# Mutating a nanobody against a desulfoferrodoxin homolog

The target is the desulfoferrodoxin homolog from Methanothermobacter thermautotrophicus.

Target sequence: MTETNQIFRCNVCGNIVEVLNPGAGQLVCCNQPMELLVARRTDVGPEKHVPVVEETGTGIRVKVGEVPHPMEENHHIQWIEVIAGDMVYRKDLNPGDNPEAEFPVEMASDFMVRIYCNIHGLWY

Starting nanobody, numbered sequentially along the chain: EVQLLESGGGEVQPGGSLRLSCAASGFTFSDSDMSWYRQAPGKQREWVSVIYSDGSTDYAESVKGRFTISRDNAKNTLYLQMSSLRAEDTAVYYCAKRSREGFWYRLYWGQGTLVTVKP

Co-folded model of the target and the binder:
């Protein structure tokens, strides 16, 4: 049984999917169940993953994290995602980018933020 | 429980000034980022300004240079000094706090205070 916006990963091939429409079935890739990624909240090392949110005049800026996360070829933040009302915003990032993005979220709305590190998984 | 109470609204002539206040309780004010929003008749509520816990500020372009946000952490009070007021500034002004609750960044606000700039 899946829920909207759940993120699953295949630990064999590395495919990552996000659920758009929830269903009763099981997601399978490479002949095994995909892993449901569970977002973490508490930073425990020198690398900071917990997003920091700033309000701007036209939306929000999300920075990862309190100290900028490394953005190296083999270790970087792959995307930042903001979910607000009926909108999902995603900014894909590449090695060498700053680990941050701006999103035109309606400022009067509630929203959710999460990020994905290619080594350390989901954070919120 | 987050509680926010705005005051200081009223009627003013164009070009005039007003100072809004917001008494805050139910949370650690000095650790919180605080904001002002406003809602004009028939419009959606819009962001006006923010002051962060470290004292840094930002403003909507429409009010930049005319409005000043400030805080008094000893009194748990947020302020908005408005000057050079224009007819388009007529709105209900809301003090607001965004709180992190699990995965959500939820916005709390008070009942508002009305500012009317007479033509």
């Amino acid at each position: 049984m899946t829920e909207t916006n759940q993120i699953f990963r295949c630990n064999v091939c590395g495919n990552i999917v996000e659920v758009l429409n929830p269903g009763a079935g099981q997601l399978v890739c490479c002949n095994q169940p995909m892993e449901l990624l569970v977002a973490r909240r508490t930073d425990v090392g020198p690398e900071k993953h917990v997003p920091v949110v700033e309000e701007t005049g036209t939306g929000i800026r999300v920075k990862v994290g309190e100290v900028p996360h490394p953005m190296e070829e083999n270790h970087h933040i792959q995307w930042i995602e903001v979910i607000a009302g009926d909108m999902v915003y995603r900014k894909d990032l590449n090695p060498g980018d700053n680990p941050e993005a701006e999103f035109p979220v309606e400022m009067a709305s509630d929203f959710m933020v999460r990020i994905y590190c290619n080594i350390h998984g989901l954070w919120y | 429980e987050v509680q926010l109470l705005e005051s200081g609204g009223g009627e003013v002539q164009p070009g005039g000034s007003l100072r809004l206040s917001c008494a805050a309780s139910g949370f650690t004010f000095s650790d919180s980022d605080m904001s002002w929003y406003r809602q004009a008749p028939g419009k959606q509520r819009e962001w006006v300004s923010v002051i962060y816990s470290d004292g840094s500020t930002d403003y909507a372009e429409s009010v930049k240079g005319r409005f000043t946000i400030s805080r008094d952490n000893a009194k748990n009070t947020l302020y908005l000094q408005m000057s050079s007021l224009r007819a388009e500034d007529t709105a209900v002004y809301y003090c607001a706090k965004r709180s992190r609750e699990g995965f959500w960044y939820r916005l709390y606000w008070g009942q508002g205070t009305l500012v009317t700039v007479k033509p």

None of these binders has been made or tested, so every structure and effect on binding is a prediction.

## Tyr105 to Phe

Tyr105, in the binder's CDR3 loop, rests against the target's Val53, Phe111 and Val113 and shares a backbone hydrogen bond with Phe111. Changing it to Phe removes only the hydroxyl.

Taken alone, this variant is predicted to bind about as tightly as the starting design. Phe keeps the same contacts, which suggests that the ring and backbone do the work in this hydrophobic patch. With no clear gain, the starting design remains the template, the best design so far and the one that receives the next mutation.

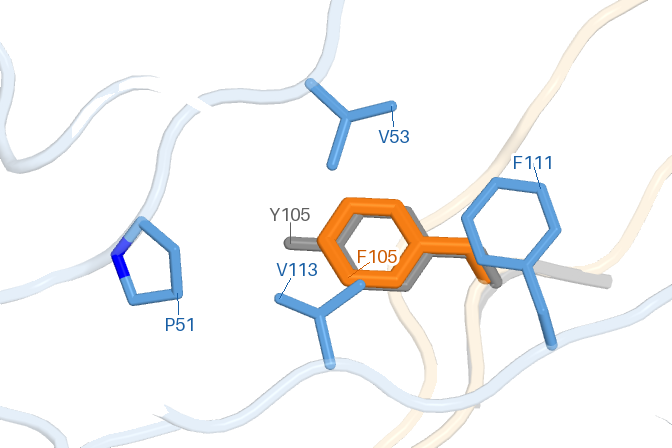
Tyr105 to Phe, with the old side chain in gray, the new one in orange, and the target's Pro51, Val53, Phe111 and Val113 in blue. Throughout, dashed lines are the polar contacts of just the one model drawn; the description keeps to bonds found in a majority of the models.

## Asp58 to Asn

Asp58 in CDR2 only grazes the target's Glu55 and Thr56. Swapping it for Asn in the binder is expected to raise affinity for the target, and this design becomes the template.

Asn58 forms a hydrogen bond to the backbone of Glu55. Nearby, the binder's Tyr52 gains a hydrogen bond to Glu55, while its Ser35 and Trp47 lose theirs. The likely advantage is that the amide can donate a hydrogen bond, which a carboxylate cannot, and brings no negative charge to an acidic neighbor.

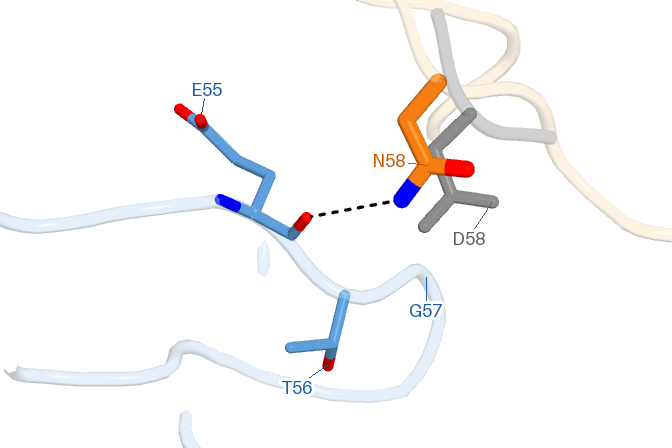
Asp58 to Asn beside the target's Glu55, Thr56 and Gly57.

## Trp104 to Met

Trp104 in CDR3 lies across the target's Asp110, Phe111 and Met112. Mutating it to Met is expected to weaken binding slightly, so Trp stays.

Met reaches the same residues, though the binder's Tyr52 and Asn58 each lose a hydrogen bond at the target's Glu55 as Trp47 regains one. A flexible hydrophobic chain probably replaces much, but not all, of what the broad ring offers.

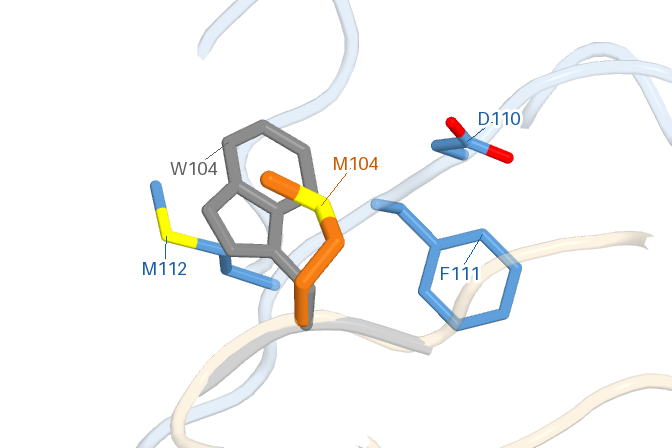
Trp104 to Met with the target's Asp110, Phe111 and Met112.

## Asn58 to Tyr and Arg100 to Lys

This design puts Tyr in place of Asn58, which bonds to the target's Glu55 backbone, and Lys in place of CDR3's Arg100, which leans on the target's Arg41 despite their shared positive charge. By prediction, the double variant may well bind less tightly than the template, and neither mutation is kept.

Tyr58 touches the target's Thr56 but gives up the backbone bond, while Lys100 bonds to the backbone of the target's Tyr124. Losing the Asn58 bond is a plausible cost, although the two effects cannot be separated.

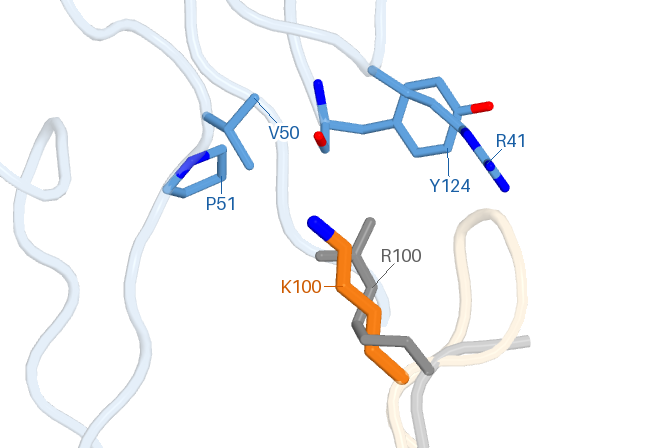
Arg100 to Lys among the target's Arg41, Val50, Pro51 and Tyr124.

## Glu101 to Tyr and Phe103 to Gly

In CDR3, Glu101 has no lasting contact with the target, while Phe103 sits against the target's Met112 and Tyr124. Changing them to Tyr and Gly, respectively, is expected to raise affinity, and both mutations join the template.

Tyr101 makes no lasting contact either. Gly103 gives up the ring's packing but forms a backbone-to-backbone hydrogen bond with the target's Val113. Glycine's flexibility may let the loop settle along that strand, and removing a negative charge may help near an acidic surface. Neither mutation can take the credit alone.

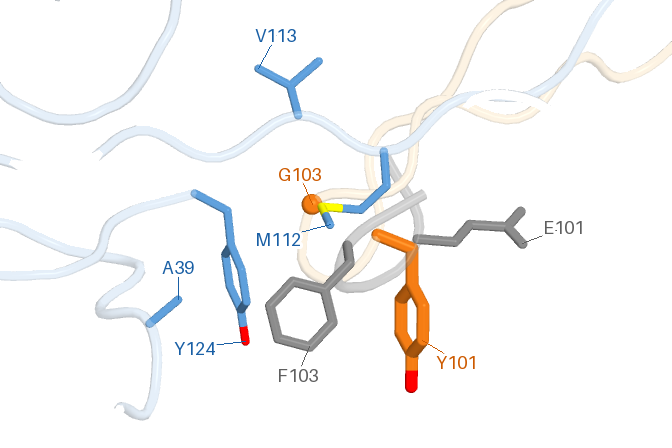
Phe103 to Gly and Glu101 to Tyr, with the target's Ala39, Met112, Val113 and Tyr124.

## Arg100 to Val

The binder's Arg100 still sits near the target's Arg41, and Val would remove that pairing of like charges. The mutation is expected to weaken binding greatly, and the template keeps Arg.

No reliable bound arrangement emerges, so there are no new contacts to explain the loss. One possibility is that a short, branched residue suits this version of the loop poorly.

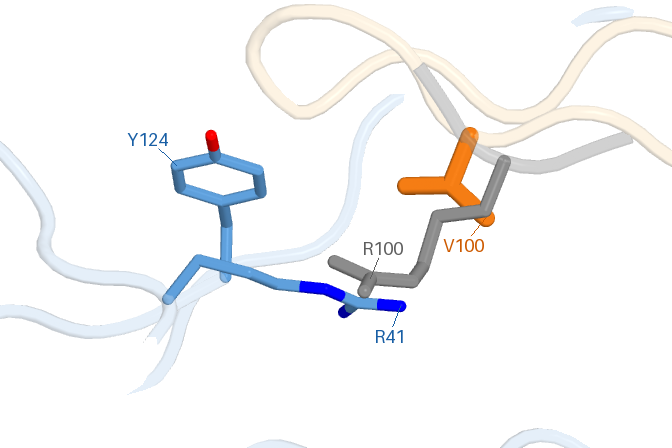
Arg100 to Val, shown with the target's Arg41 and Tyr124.

## Asn58 to Val

Here Val replaces Asn58, the CDR2 residue bonded to the target's Glu55 backbone. On its own, this variant is predicted to bind less tightly than the template and is set aside.

Val58 only brushes the target's Glu55 and Thr56. The binder's Tyr52 also loses its packing against Glu54 on the target, and its Arg106 loses a salt bridge to Asp110. Like Asp and Tyr before it, Val fails to make the backbone bond, supporting the idea that this site favors a small hydrogen bond donor.

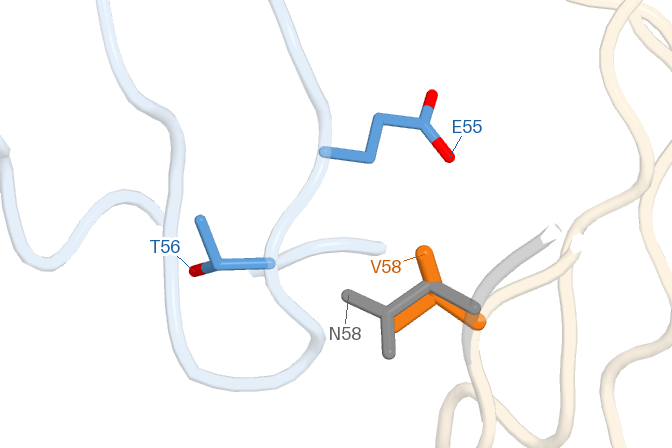
Asn58 to Val next to the target's Glu55 and Thr56.

## Arg100 to Trp

Arg100, close to the target's Arg41, now becomes a large aromatic residue. Trp at this position in the binder is expected to lower affinity, so it is not carried forward.

The ring packs against the target's Arg41 and Tyr124. However, the binder's Asn58 and Gly103 lose their hydrogen bonds to the target backbone, and its Arg106 loses the salt bridge. Accommodating the ring may shift the binder enough to cost more than the new packing returns.

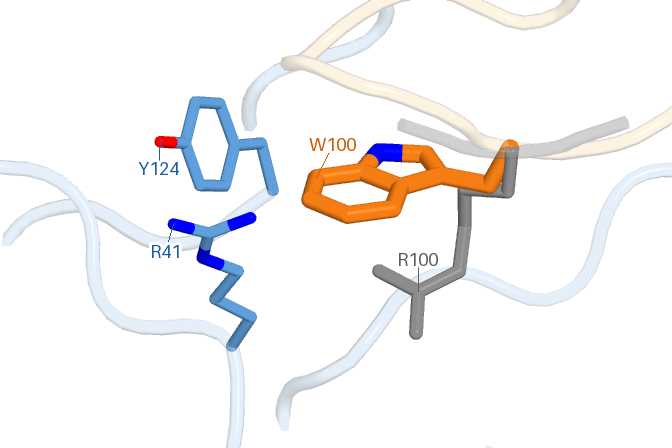
Arg100 to Trp with the target's Arg41 and Tyr124.

## Trp104 to Tyr

Trp104 covers the target's Asp110, Phe111 and Met112, and Tyr offers a smaller, more polar ring. The swap is expected to weaken binding, and the template is unchanged.

Tyr104 forms a hydrogen bond to Asp110 and still touches Met112, but no longer reaches Phe111. The binder also loses its Asn58 backbone contact and Arg106 salt bridge. Since Met keeps the Phe111 contact at only a slight predicted cost, hydrophobic coverage seems to matter more here than an added polar bond.

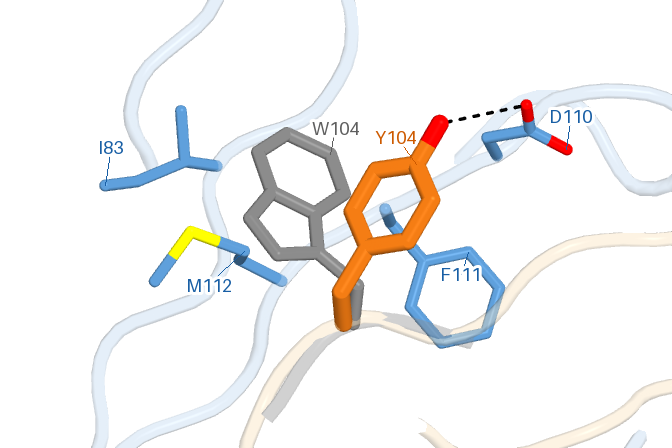
Trp104 to Tyr among the target's Ile83, Asp110, Phe111 and Met112.

## Arg100 to Val and Gly103 to Pro

Val again replaces Arg100 near the target's Arg41, this time with Pro replacing Gly103, the backbone partner of the target's Val113. This variant is modelled to bind less tightly than the template, and both mutations are dropped.

Val100 packs against the target's Arg41 and Tyr124. Pro103 keeps the backbone bond and touches the target's Met112, Arg114 and Tyr124. Elsewhere, the binder's Arg106 loses its salt bridge and its Trp109 leaves the target's Ala108. The setback is milder than with Val alone, so proline may partly compensate by steadying the loop.

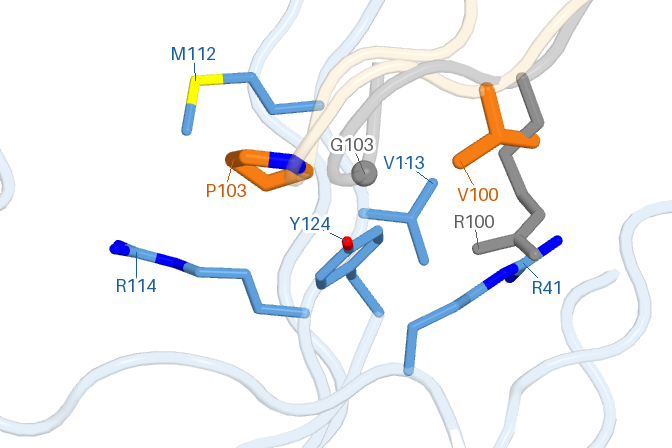
Gly103 to Pro and Arg100 to Val, with the target's Arg41, Met112, Val113, Arg114 and Tyr124.

## Asp54 to Ser

The binder's Asp54, in CDR2, has no persistent contact with the target. Mutating it to Ser is expected to improve binding, and this design becomes the template.

Ser54 has no persistent contact either, so direct interactions do not explain the gain. Removing a negative charge may ease longer-range repulsion, since CDR2 faces the target's Glu54 and Glu55.

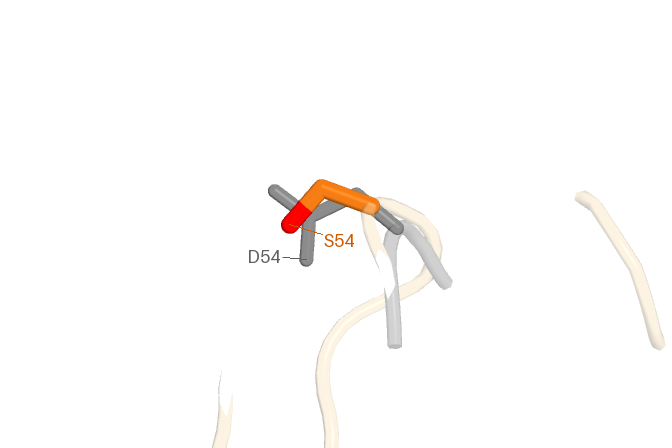
Asp54 to Ser in the binder, with no target residue near enough to be drawn.

## Arg100 to Phe and Tyr105 to Trp

In the current template, Arg100 forms a hydrogen bond to the backbone of the target's Pro51, and Tyr105 rests on the target's Val53, Phe111 and Val113. Replacing them with Phe and Trp, respectively, is expected to weaken binding, so neither is adopted.

Phe100 trades the hydrogen bond for packing against the target's Arg41 and Tyr124, while Trp105 keeps the contacts Tyr makes. The binder's Tyr52 and Asn58 each lose a hydrogen bond at the target's Glu55, though others form there, and its Asp33 comes close to the target's like-charged Glu54. The bulky pair may nudge the binder into a poorer position, but either mutation could be responsible.

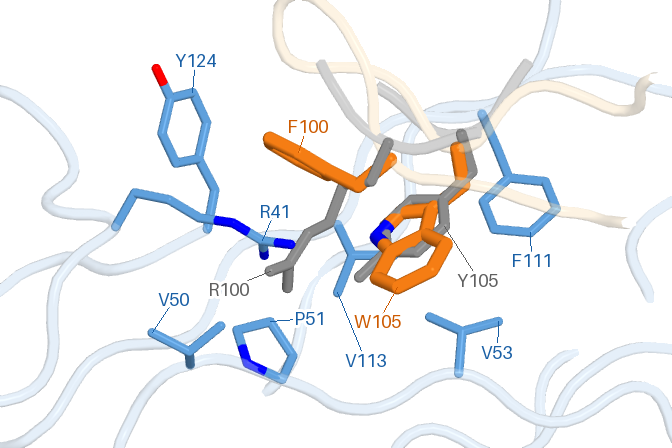
Tyr105 to Trp and Arg100 to Phe, with the target's Arg41, Val50, Pro51, Val53, Phe111, Val113 and Tyr124.

## Arg100 to Ile and Tyr101 to Glu

Ile replaces Arg100 and its bond to the target's Pro51, while Tyr101, which has no stable target contact, reverts to Glu. The predictions suggest that this variant may well bind slightly less tightly, so the template stands.

Ile100 packs against the target's Arg41, and Glu101 finds no partner. The small loss may reflect the missing Pro51 bond. It also cautions against a simple rule for position 100, because Ile is branched like Val yet is nearly tolerated in this setting.

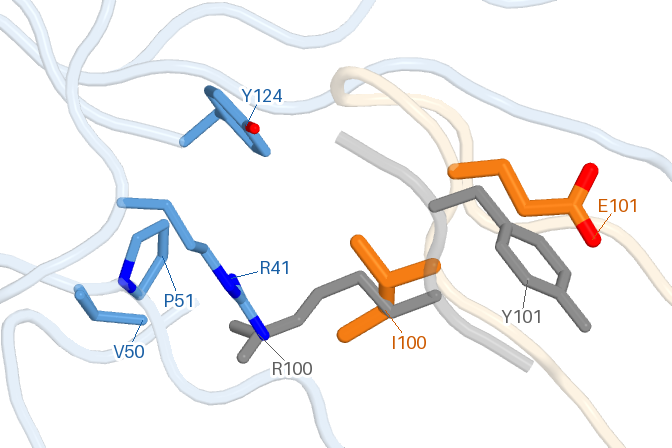
Arg100 to Ile and Tyr101 to Glu, with the target's Arg41, Val50, Pro51 and Tyr124.

## Trp104 to Ile and Leu107 to Asn

Trp104 now lies on the target's Phe111 and Met112. Leu107, also in CDR3, touches the target's Ala108 and uses its backbone to bond to Asp110. Putting Ile at 104 and Asn at 107 in the binder is expected to lower affinity, and the pair is discarded.

Ile104 reaches only Met112. Asn107 bonds to the backbone of the target's Met107 and Ala108 in place of leucine's contacts, and the binder's Arg98 loses its bond to the target's Ser109 backbone. Reduced hydrophobic packing is a likely cause, though each mutation's share is unknown.

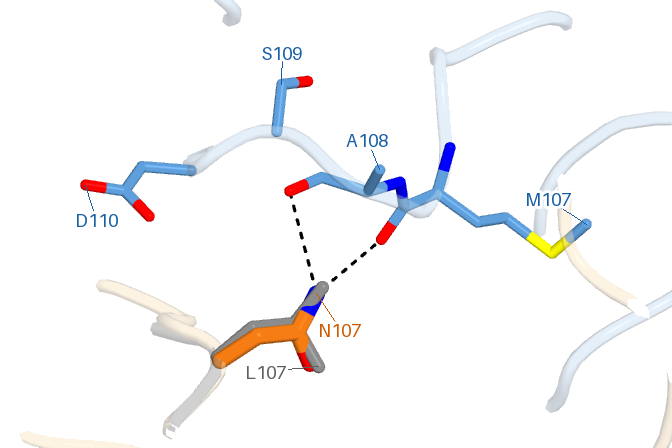
Leu107 to Asn in the binder, beside the target's Met107, Ala108, Ser109 and Asp110.

## Asp54 to Ser, Asp58 to Asn, Glu101 to Tyr and Phe103 to Gly together

The best design carries these four mutations. It is predicted to bind far better than the starting nanobody, with a confidently modelled interface.

Final sequence: EVQLLESGGGEVQPGGSLRLSCAASGFTFSDSDMSWYRQAPGKQREWVSVIYSSGSTNYAESVKGRFTISRDNAKNTLYLQMSSLRAEDTAVYYCAKRSRYGGWYRLYWGQGTLVTVKP

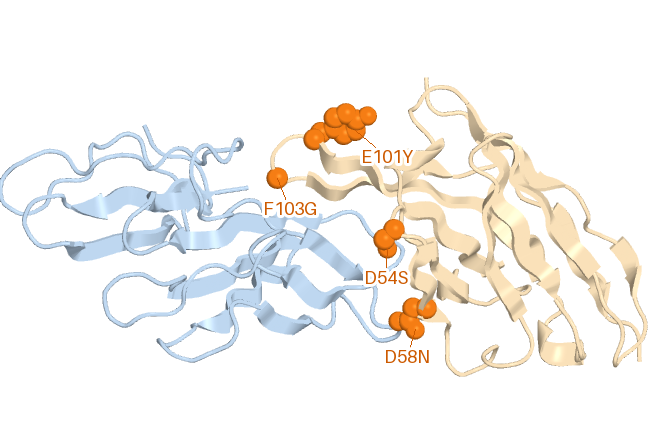
The whole final complex, with the target in pale blue, the binder in pale orange and the side chains that differ from the start as orange spheres.

## What this target wants from a binder

The predictions favor a CDR3 that pairs with the target's strand at Phe111 and Val113, through the backbones of binder residues 105 and 103. Gly103, introduced alongside Tyr101, fits that arrangement. Position 105 takes Tyr or Phe, while 104 prefers the broad surface of Trp, with Met close behind.

Around the target's Glu55, they favor hydrogen bond donors and fewer acidic residues: Asn at binder position 58 and Ser at 54. The binder's Trp47, Val50, Tyr52 and salt-bridging Arg98 also surround that glutamate, while its Tyr37, Leu107 and Trp109 cover the target's Ala108. None of those seven is varied alone, so their importance is inferred from the modelled structure.

Arg remains the preferred residue at binder position 100, even with the target's Arg41 nearby. The predictions argue against adding bulk there, uncovering the target's Phe111, or gaining new packing at the expense of hydrogen bonds to the target's backbone.